# Side-chain replacements in an antibody against a putative pterin-4-alpha-carbinolamine dehydratase

The starting design is an antibody Fv that sits across a helix and neighboring loops of a putative pterin-4-alpha-carbinolamine dehydratase from Pseudomonadota. All structures and binding outcomes here are computed predictions, and none comes from an experiment.

Target: MMQKLNSTQVAEMLFTLPGWSHDAQRESISRTYVFADFMQAFAFMTQIAMAAEKHNHHPEWSNVYNRVSITWTTHDVNGLSGNDIAMAQLCDRACAAYAQASSST

Starting design: VH: EVQLVQSGAEVKKPGASVKVSCKASGYTFTPYAMHWVRQAPGQGLEWIGYILPRNGYTTYRRKFQGRVTMTADTSTSTVYMELSSLRSEDTAVYYCARQLDGTDAMGYWGQGTLVTVSS VL: DVQVTQSPSSLSASVGDRVTITCRSSQSLSYGGGNSQLSWYLHKPGKAPQLLIYEASKRASGVPDRFSGSGSGTDFTLTISSLQPEDFATYYCQQSLTSVKTFGQGTKVEIK

Predicted complex (target, then binder):
């Protein structure tokens, strides 16, 4: 059974996700990532798509050139779940890997 | 016993700001969200927002975004709500309210603070 | 935006009457498939609101047995089985499914 976060749990967990914006009326979280080019953006999206399928939890997202905008919400509970938080954390980690790779070359 | 004691009534002019305090006692302050709710004369209850004192995270109703600021002082177990750019429509009794354990229902309420906005 | 709408807006009743107030939500208030995130409050002029019912049907501490809540999903009812003099007040439902909380417009229960 998917677990919906209550308001205190949302506040606790979103404090650890400072780059994510919370839509408190819809109960979703969103972030826009900016990459060096389209190739990095698409590679990032491909990585997230595979993780989303593995976890059976899929984003609402869009891409314009080097920008990827991602929104997580859990329709089955009409709100946020731990899955949304976990996927947001995964996105941040995946993005950091691309930034590090770009920096080190 | 849980107690929420609010600051006294305020009279303000349009355009000013007001800061209402809510001092908590009788429980561990930081892990429970504190909500603010108001009632204007002749109107129903209107939720304004909440703060989690442990980390300062806030959520506000869109109508108040940009005019309201909630803060918490953990050393005094006090939450504050500041409302700026006051208008006559902001005349109301303002309540702080604490959630119950494990649910968002507001089980404990302050006595209310009347804020009057008049020229 | 989750909207909650109460019915009726007001009613007149006598001590001893059974009173029923309804609340309808614009979307399901279910949480984890079981407990709907709907609360009921009582409010009298000059006093703080008082929580009566939470999670649709659970009575808050100290609330008399004559108050009961029922319903799930989008349709909820507060029932006062035998109205007492102290029950003349305004009653509000409130959804807490989302981080933004929403109150109904209120139902005023007046002495007939």
């Amino acid at each position: 059974m998917m677990q919906k976060l209550n308001s205190t749990q949302v506040a606790e967990m979103l404090f650890t996700l400072p780059g994510w914006s919370h839509d408190a009326q819809r109960e979703s979280i969103s972030r826009t990532y900016v990459f060096a080019d389209f190739m990095q953006a698409f590679a990032f999206m491909t990585q997230i798509a595979m993780a989303a399928e593995k976890h059976n939890h899929h984003p609402e997202w869009s891409n314009v050139y080097n920008r990827v905008s991602i929104t997580w919400t859990t329709h089955d509970v009409n709100g946020l779940s731990g899955n949304d938080i976990a996927m947001a954390q995964l996105c941040d980690r995946a993005c950091a890997a691309y930034a590090q790779a770009s920096s080190s070359t | 016993e849980v107690q929420l004691v609010q600051s006294g009534a305020e009279v303000k002019k349009p355009g000013a700001s007001v800061k209402v305090s809510c001092k908590a006692s009788g429980y561990t302050f930081t892990p429970y969200a504190m909500h603010w709710v108001r009632q204007a004369p002749g109107q129903g209850l209107e939720w304004i927002g909440y703060i989690l004192p442990r980390n300062g995270y806030t959520t506000y109703r869109r109508k108040f975004q940009g005019r309201v600021t909630m803060t918490a002082d953990t050393s005094t177990s006090t939450v504050y709500m500041e409302l700026s750019s006051l208008r006559s429509e902001d005349t109301a009794v303002y309540y702080c309210a604490r959630q119950l354990d494990g649910t968002d229902a507001m089980g404990y309420w302050g006595q209310g603070t009347l804020v009057t906005v008049s020229s | 935006d989750v909207q909650v709408t109460q019915s009726p807006s007001s009613l007149s009743a006598s001590v001893g009457d059974r009173v029923t107030i309804t609340c309808r939500s614009s979307q399901s208030l279910s949480y984890g498939g079981g407990n709907s995130q709907l609360s009921w409050y009582l409010h009298k002029p000059g006093k703080a609101p008082q929580l009566l019912i939470y999670e649709a049907s659970k009575r808050a501490s100290g609330v008399p047995d004559r108050f009961s809540g029922s319903g799930s999903g989008t349709d909820f009812t507060l029932t006062i089985s035998s109205l007492q003099p102290e029950d003349f007040a305004t009653y509000y439902c409130q959804q807490s499914l989302t981080s933004v909380k929403t109150f109904g417009q209120g139902t005023k229960v007046e002495i007939k």

Binder residues are marked VH or VL, and numbering runs sequentially along each chain. VH covers the target helix from S7 to F15, using CDR-H2 and CDR-H3. VL lies beside it, reaching target K4, the stretch from A24 to E27, and N78, mainly through CDR-L1 and CDR-L3. Each step is made from the best design so far, called the template, and compared with it.

## Step 1. What do VL T98F and V100Q do together?

Predicted binding is much weaker. In the template, VL T98 rests on target E27, while VL V100 lies against A24 and Q25 and shares a backbone hydrogen bond with A24. The variant cannot be placed reliably, so its contacts are unknown. Either the bulky ring or the polar amide could disturb CDR-L3, and this step cannot separate them.

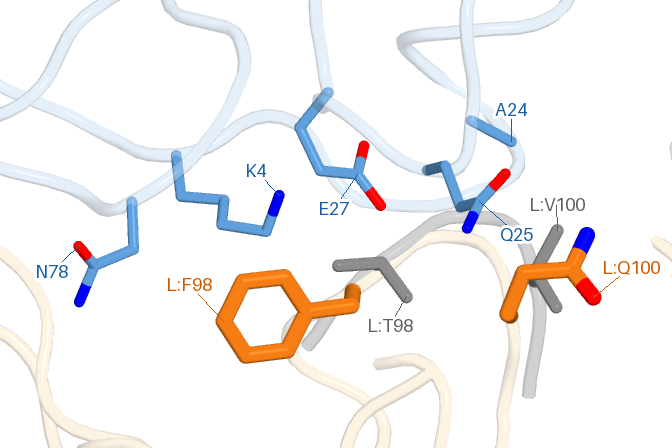
VL T98F and V100Q with target K4, A24, Q25, E27 and N78, showing old side chains in gray, new ones in orange and target residues in blue. In every panel, a dashed line is a polar contact in that particular model; the text goes by what most predictions agree on, which may be fewer bonds.

## Step 2. How does the larger side chain of VL S99Y fare?

Predicted affinity is about the same, and the template stays. The serine touches target A24 and hydrogen bonds to E27. The tyrosine reaches much further, meeting target K4, L5, N6, V10, H22, E27 and L80 and bonding to the backbones of L5 and L80. However, VL S28 and L97 lose their contacts with target N78, and VL V100 loses its bond to A24. The gains and losses may cancel.

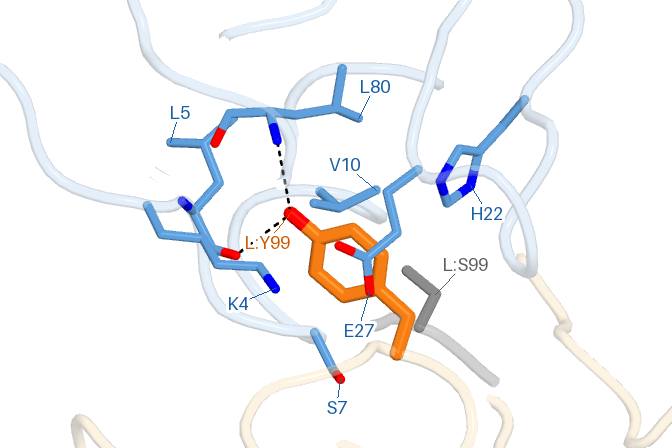
VL S99Y with target K4, L5, S7, V10, H22, E27 and L80.

## Step 3. What follows from VL V100T?

The replacement is computed to be unfavorable. Threonine has nearly the shape of valine, with a hydroxyl in place of one methyl group, yet the variant has no dependable pose. This suggests that the spot against target A24 and Q25 prefers a nonpolar side chain, which would also fit the glutamine result in step 1.

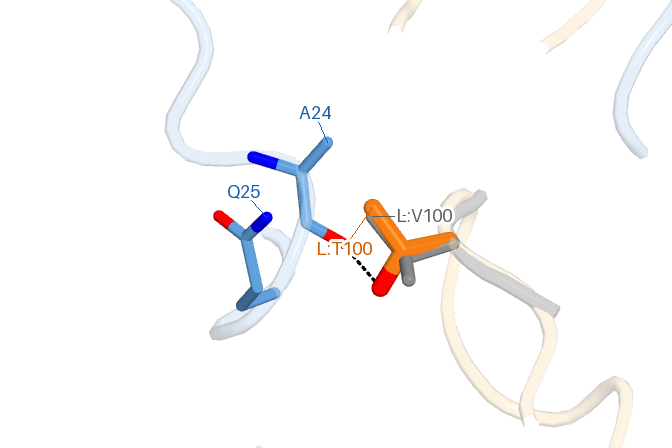
VL V100T beside target A24 and Q25.

## Step 4. What happens with VH G102R and D104T?

The pair is predicted to destabilize the complex greatly. In the template's CDR-H3, VH G102 only grazes target N6, whereas VH D104 lies against N6 and S7 and hydrogen bonds to both the backbone and side chain of S7. The variant's placement is uncertain. Threonine may be a poor substitute for a carboxylate at the start of the helix, or arginine may not fit where glycine does.

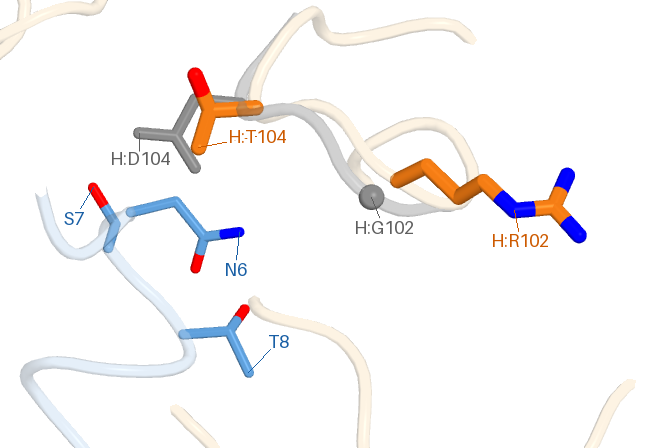
VH G102R and D104T, laid onto the template's pose, with target N6, S7 and T8.

## Step 5. What comes of pairing VH Q99T with VL V100L?

The modelled interface improves, and both replacements enter the template. VL L100 keeps valine's packing against target A24 and Q25, though the backbone bond to A24 is absent in this model. The shorter VH T99 gives up glutamine's hydrogen bond to target T8. Elsewhere, the VH G102 backbone gains a bond to target N6, while VH L52 leaves T8 and VL S28 loses its bond to N78. A larger nonpolar side chain in CDR-L3 or a resettled CDR-H3 could account for the gain, but neither replacement is tested alone.

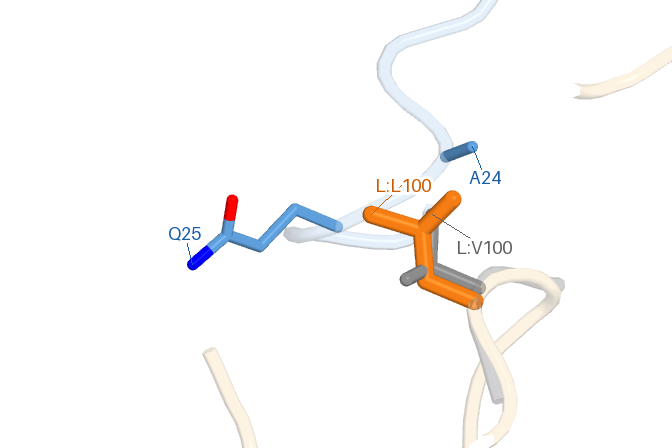
VL V100L beside target A24 and Q25.

## Step 6. How does the complex respond to VH Y57D?

Predicted affinity is far lower. The tyrosine in CDR-H2 covers target A11 and L14 and hydrogen bonds to H22. With aspartate, no reliable binding arrangement emerges. A short, charged side chain probably cannot cover this nonpolar patch of helix or reach the histidine.

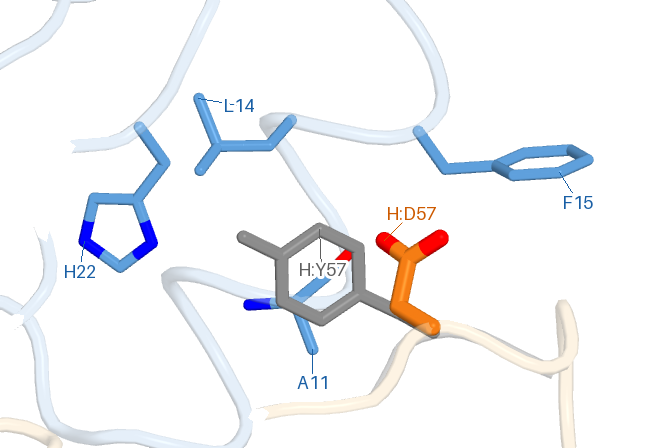
VH Y57D, laid onto the template's pose, with target A11, L14, F15 and H22.

## Step 7. What is the effect of VH R54Y?

The change is computed to be strongly unfavorable. The arginine, also in CDR-H2, lies against target E12 and forms a salt bridge with it. The variant's pose is too uncertain to read, but tyrosine has no positive charge, so loss of that pairing is a likely cause.

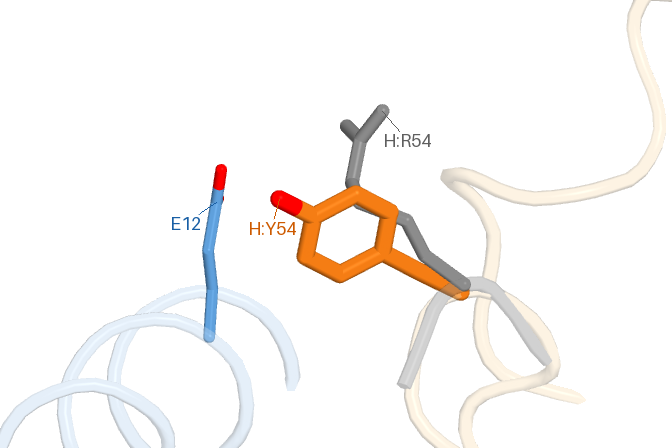
VH R54Y beside target E12.

## Step 8. What does VL G32K do in CDR-L1?

Predicted binding is stronger, and the lysine is carried forward. The glycine scarcely meets target D76, whereas VL K32 forms a backbone-to-backbone hydrogen bond with it. VL S28 also regains its bond to target N78. Since both bonds use the binder's backbone, the benefit may come from steadying a flexible loop. A positive charge near the aspartate could help too, although no salt bridge appears.

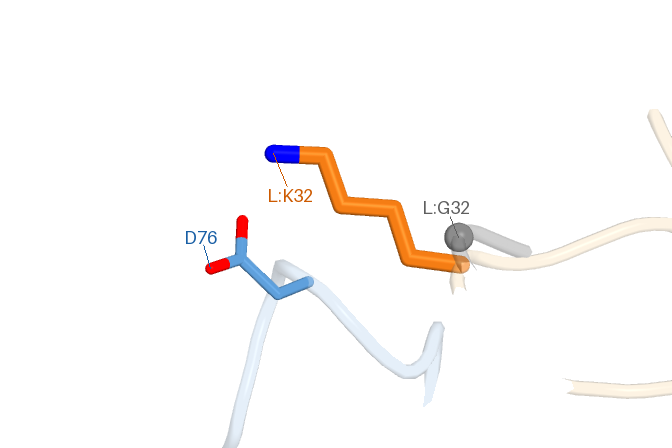
VL G32K beside target D76.

## Step 9. How does VL S30N fare in the same loop?

The modelled interface deteriorates sharply. The serine only brushes target N78, while the asparagine bonds to it through its own backbone. VL D1 also gains a hydrogen bond to target Q25, and VL L97 gains packing against K4. These added contacts do not explain the result.

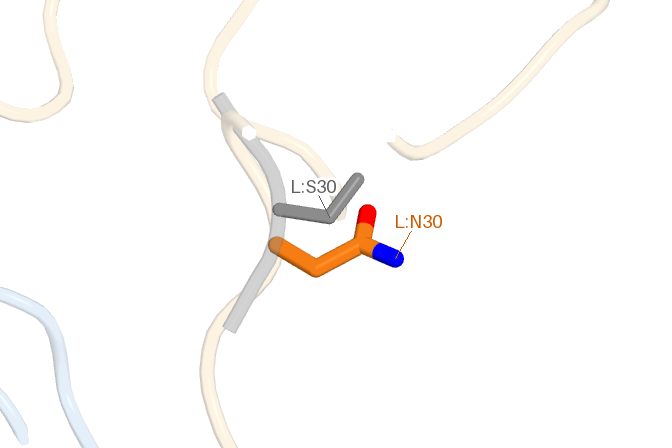
VL S30N, with no target residue near enough to be drawn.

## Step 10. What do VH T103K and VL T98F do in combination?

They are predicted to destabilize the complex. VH position 103 has only a marginal contact with target N6 as either residue. VL F98 keeps threonine's contact with target E27 and adds N78, and VL L97 gains packing on K4. Meanwhile, VH D104 stops packing against target N6 and S7, and VL S28 loses its bond to N78. Those losses may outweigh the gains. Both variants carrying VL T98F fare poorly, but each has a second replacement that could be responsible.

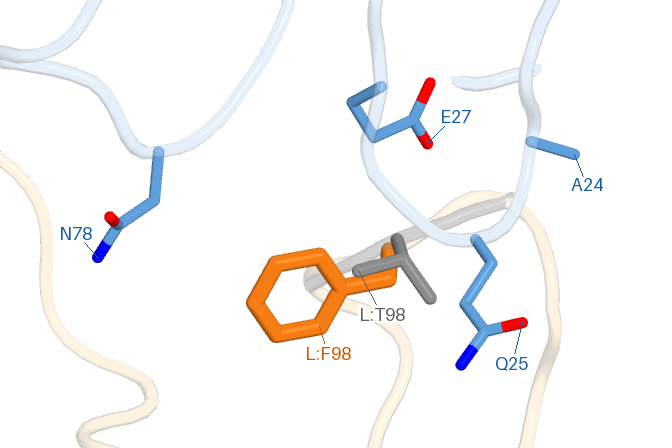
VL T98F with target A24, Q25, E27 and N78.

## Step 11. What changes with VH A33L?

Predicted affinity is higher, and this variant becomes the template. The alanine in CDR-H1 hardly reaches target T8, while leucine packs against both S7 and T8, plausibly filling a gap beside the helix. VH Y57 extends to target F15, VL T98 bonds to the backbone of A24, and the bond to N78 passes from VL S28 to VL S30. The gain comes even though VH Y50 loses its hydrogen bond to target S7 and VH D104 loses its packing there.

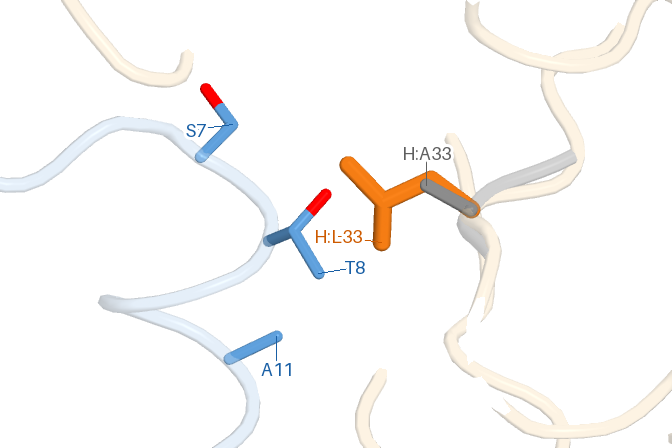
VH A33L with target S7, T8 and A11.

## Step 12. How do two arginines, VL L97R and K101R, fare?

Predicted binding is weaker. Both positions keep their contacts: VL 97 bonds through its backbone to target K4 and rests on N78, and VL 101 bonds to S7. The losses lie elsewhere, as VH Y57 leaves target F15 and VL T98 loses its bonds to the backbones of A24 and Q25. The larger side chains may shift how the Fv sits, though their separate effects are unknown.

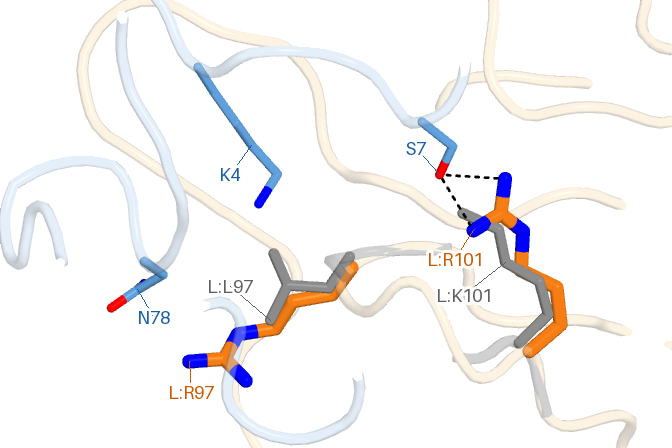
VL L97R and K101R with target K4, S7 and N78.

## Step 13. What is the result of VL L100F?

Predicted affinity is essentially unchanged, so leucine stays. In the current template, VL L100 has the backbone bond to target A24 and lies against Q25, and phenylalanine does both as well. The site seems to accept a larger nonpolar group without rewarding it.

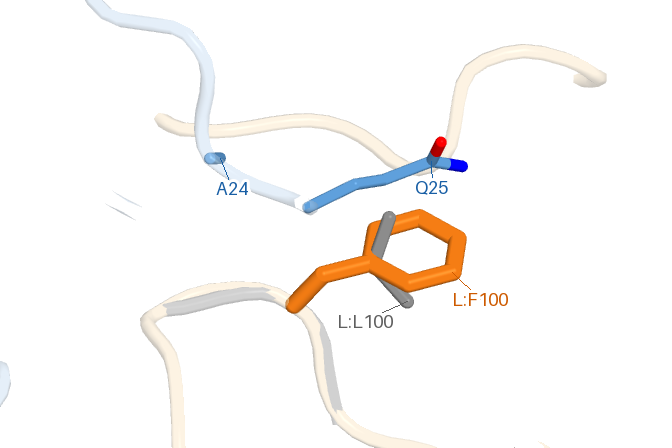
VL L100F beside target A24 and Q25.

## Step 14. What does VL L100P do at that position?

It is predicted to destabilize the complex severely. Proline keeps neither of leucine's contacts and makes no consistent ones of its own. VL L97 gains packing on target K4, but VH Y57 leaves F15, and VL S30 and T98 lose their bonds to N78 and A24, respectively. Proline has no backbone NH to donate and restricts the chain's shape, so it probably distorts CDR-L3 despite being nonpolar.

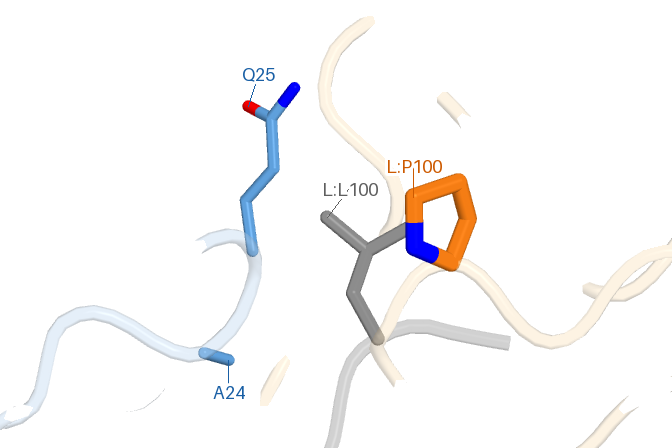
VL L100P beside target A24 and Q25.

## Step 15. How does the interface respond to VL T98K?

Predicted binding holds about level, and the template is retained. The threonine bonds to the backbones of target A24 and Q25 and touches Q25 and E27. Lysine instead lies along target Q25 and R26, bonding to the R26 backbone and to both backbone and side chain of N78. The CDR-L1 bond to target N78 moves from VL S30 back to VL S28. One polar network appears to substitute for another.

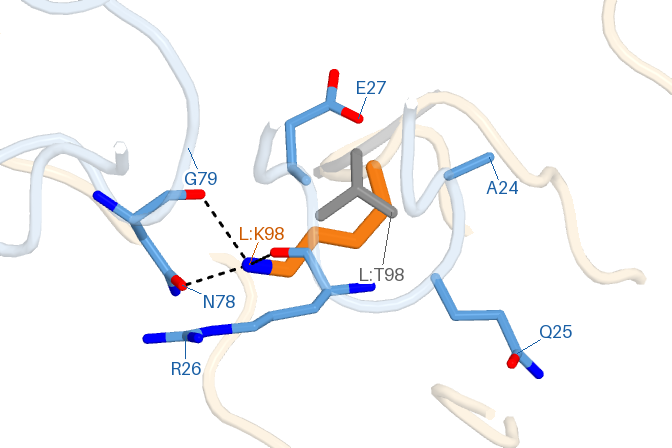
VL T98K with target A24, Q25, R26, E27, N78 and G79.

## Which design ranks highest?

The variant from step 11 does, with much stronger predicted binding than the start and a confidently modelled interface. It carries VH A33L and Q99T together with VL G32K and V100L.

Final design: VH: EVQLVQSGAEVKKPGASVKVSCKASGYTFTPYLMHWVRQAPGQGLEWIGYILPRNGYTTYRRKFQGRVTMTADTSTSTVYMELSSLRSEDTAVYYCARTLDGTDAMGYWGQGTLVTVSS VL: DVQVTQSPSSLSASVGDRVTITCRSSQSLSYKGGNSQLSWYLHKPGKAPQLLIYEASKRASGVPDRFSGSGSGTDFTLTISSLQPEDFATYYCQQSLTSLKTFGQGTKVEIK

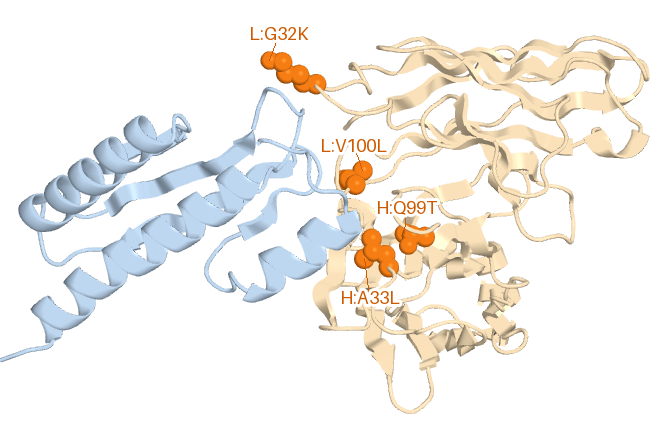
The whole final complex, with the target in pale blue, the binder in pale orange and side chains that differ from the start as orange spheres.

## What does this target want from a binder?

Along the helix, the predictions favor nonpolar cover alongside specific polar partners. Leucine at VH 33 fits against target S7 and T8. Tyrosine at VH 57 covers target A11, L14 and F15 and bonds to H22, while arginine at VH 54 pairs with E12. Aspartate at VH 104 hydrogen bonds to target S7, although it is only replaced as part of a pair. VH Y50, L52 and N55 complete this face and remain untested.

On the loop side, the predictions favor lysine over glycine at VL 32, next to target D76, and a nonpolar leucine or phenylalanine at VL 100, next to A24 and Q25. At VL 98, threonine and lysine both supply hydrogen bonds and do about equally well, as do serine and tyrosine at VL 99.

The predictions argue against threonine or proline at VL 100, aspartate at VH 57, tyrosine at VH 54, asparagine at VL 30, and paired arginines at VL 97 and 101. Extra contacts at one position are a poor guide to predicted affinity, so each replacement is best judged across the whole interface.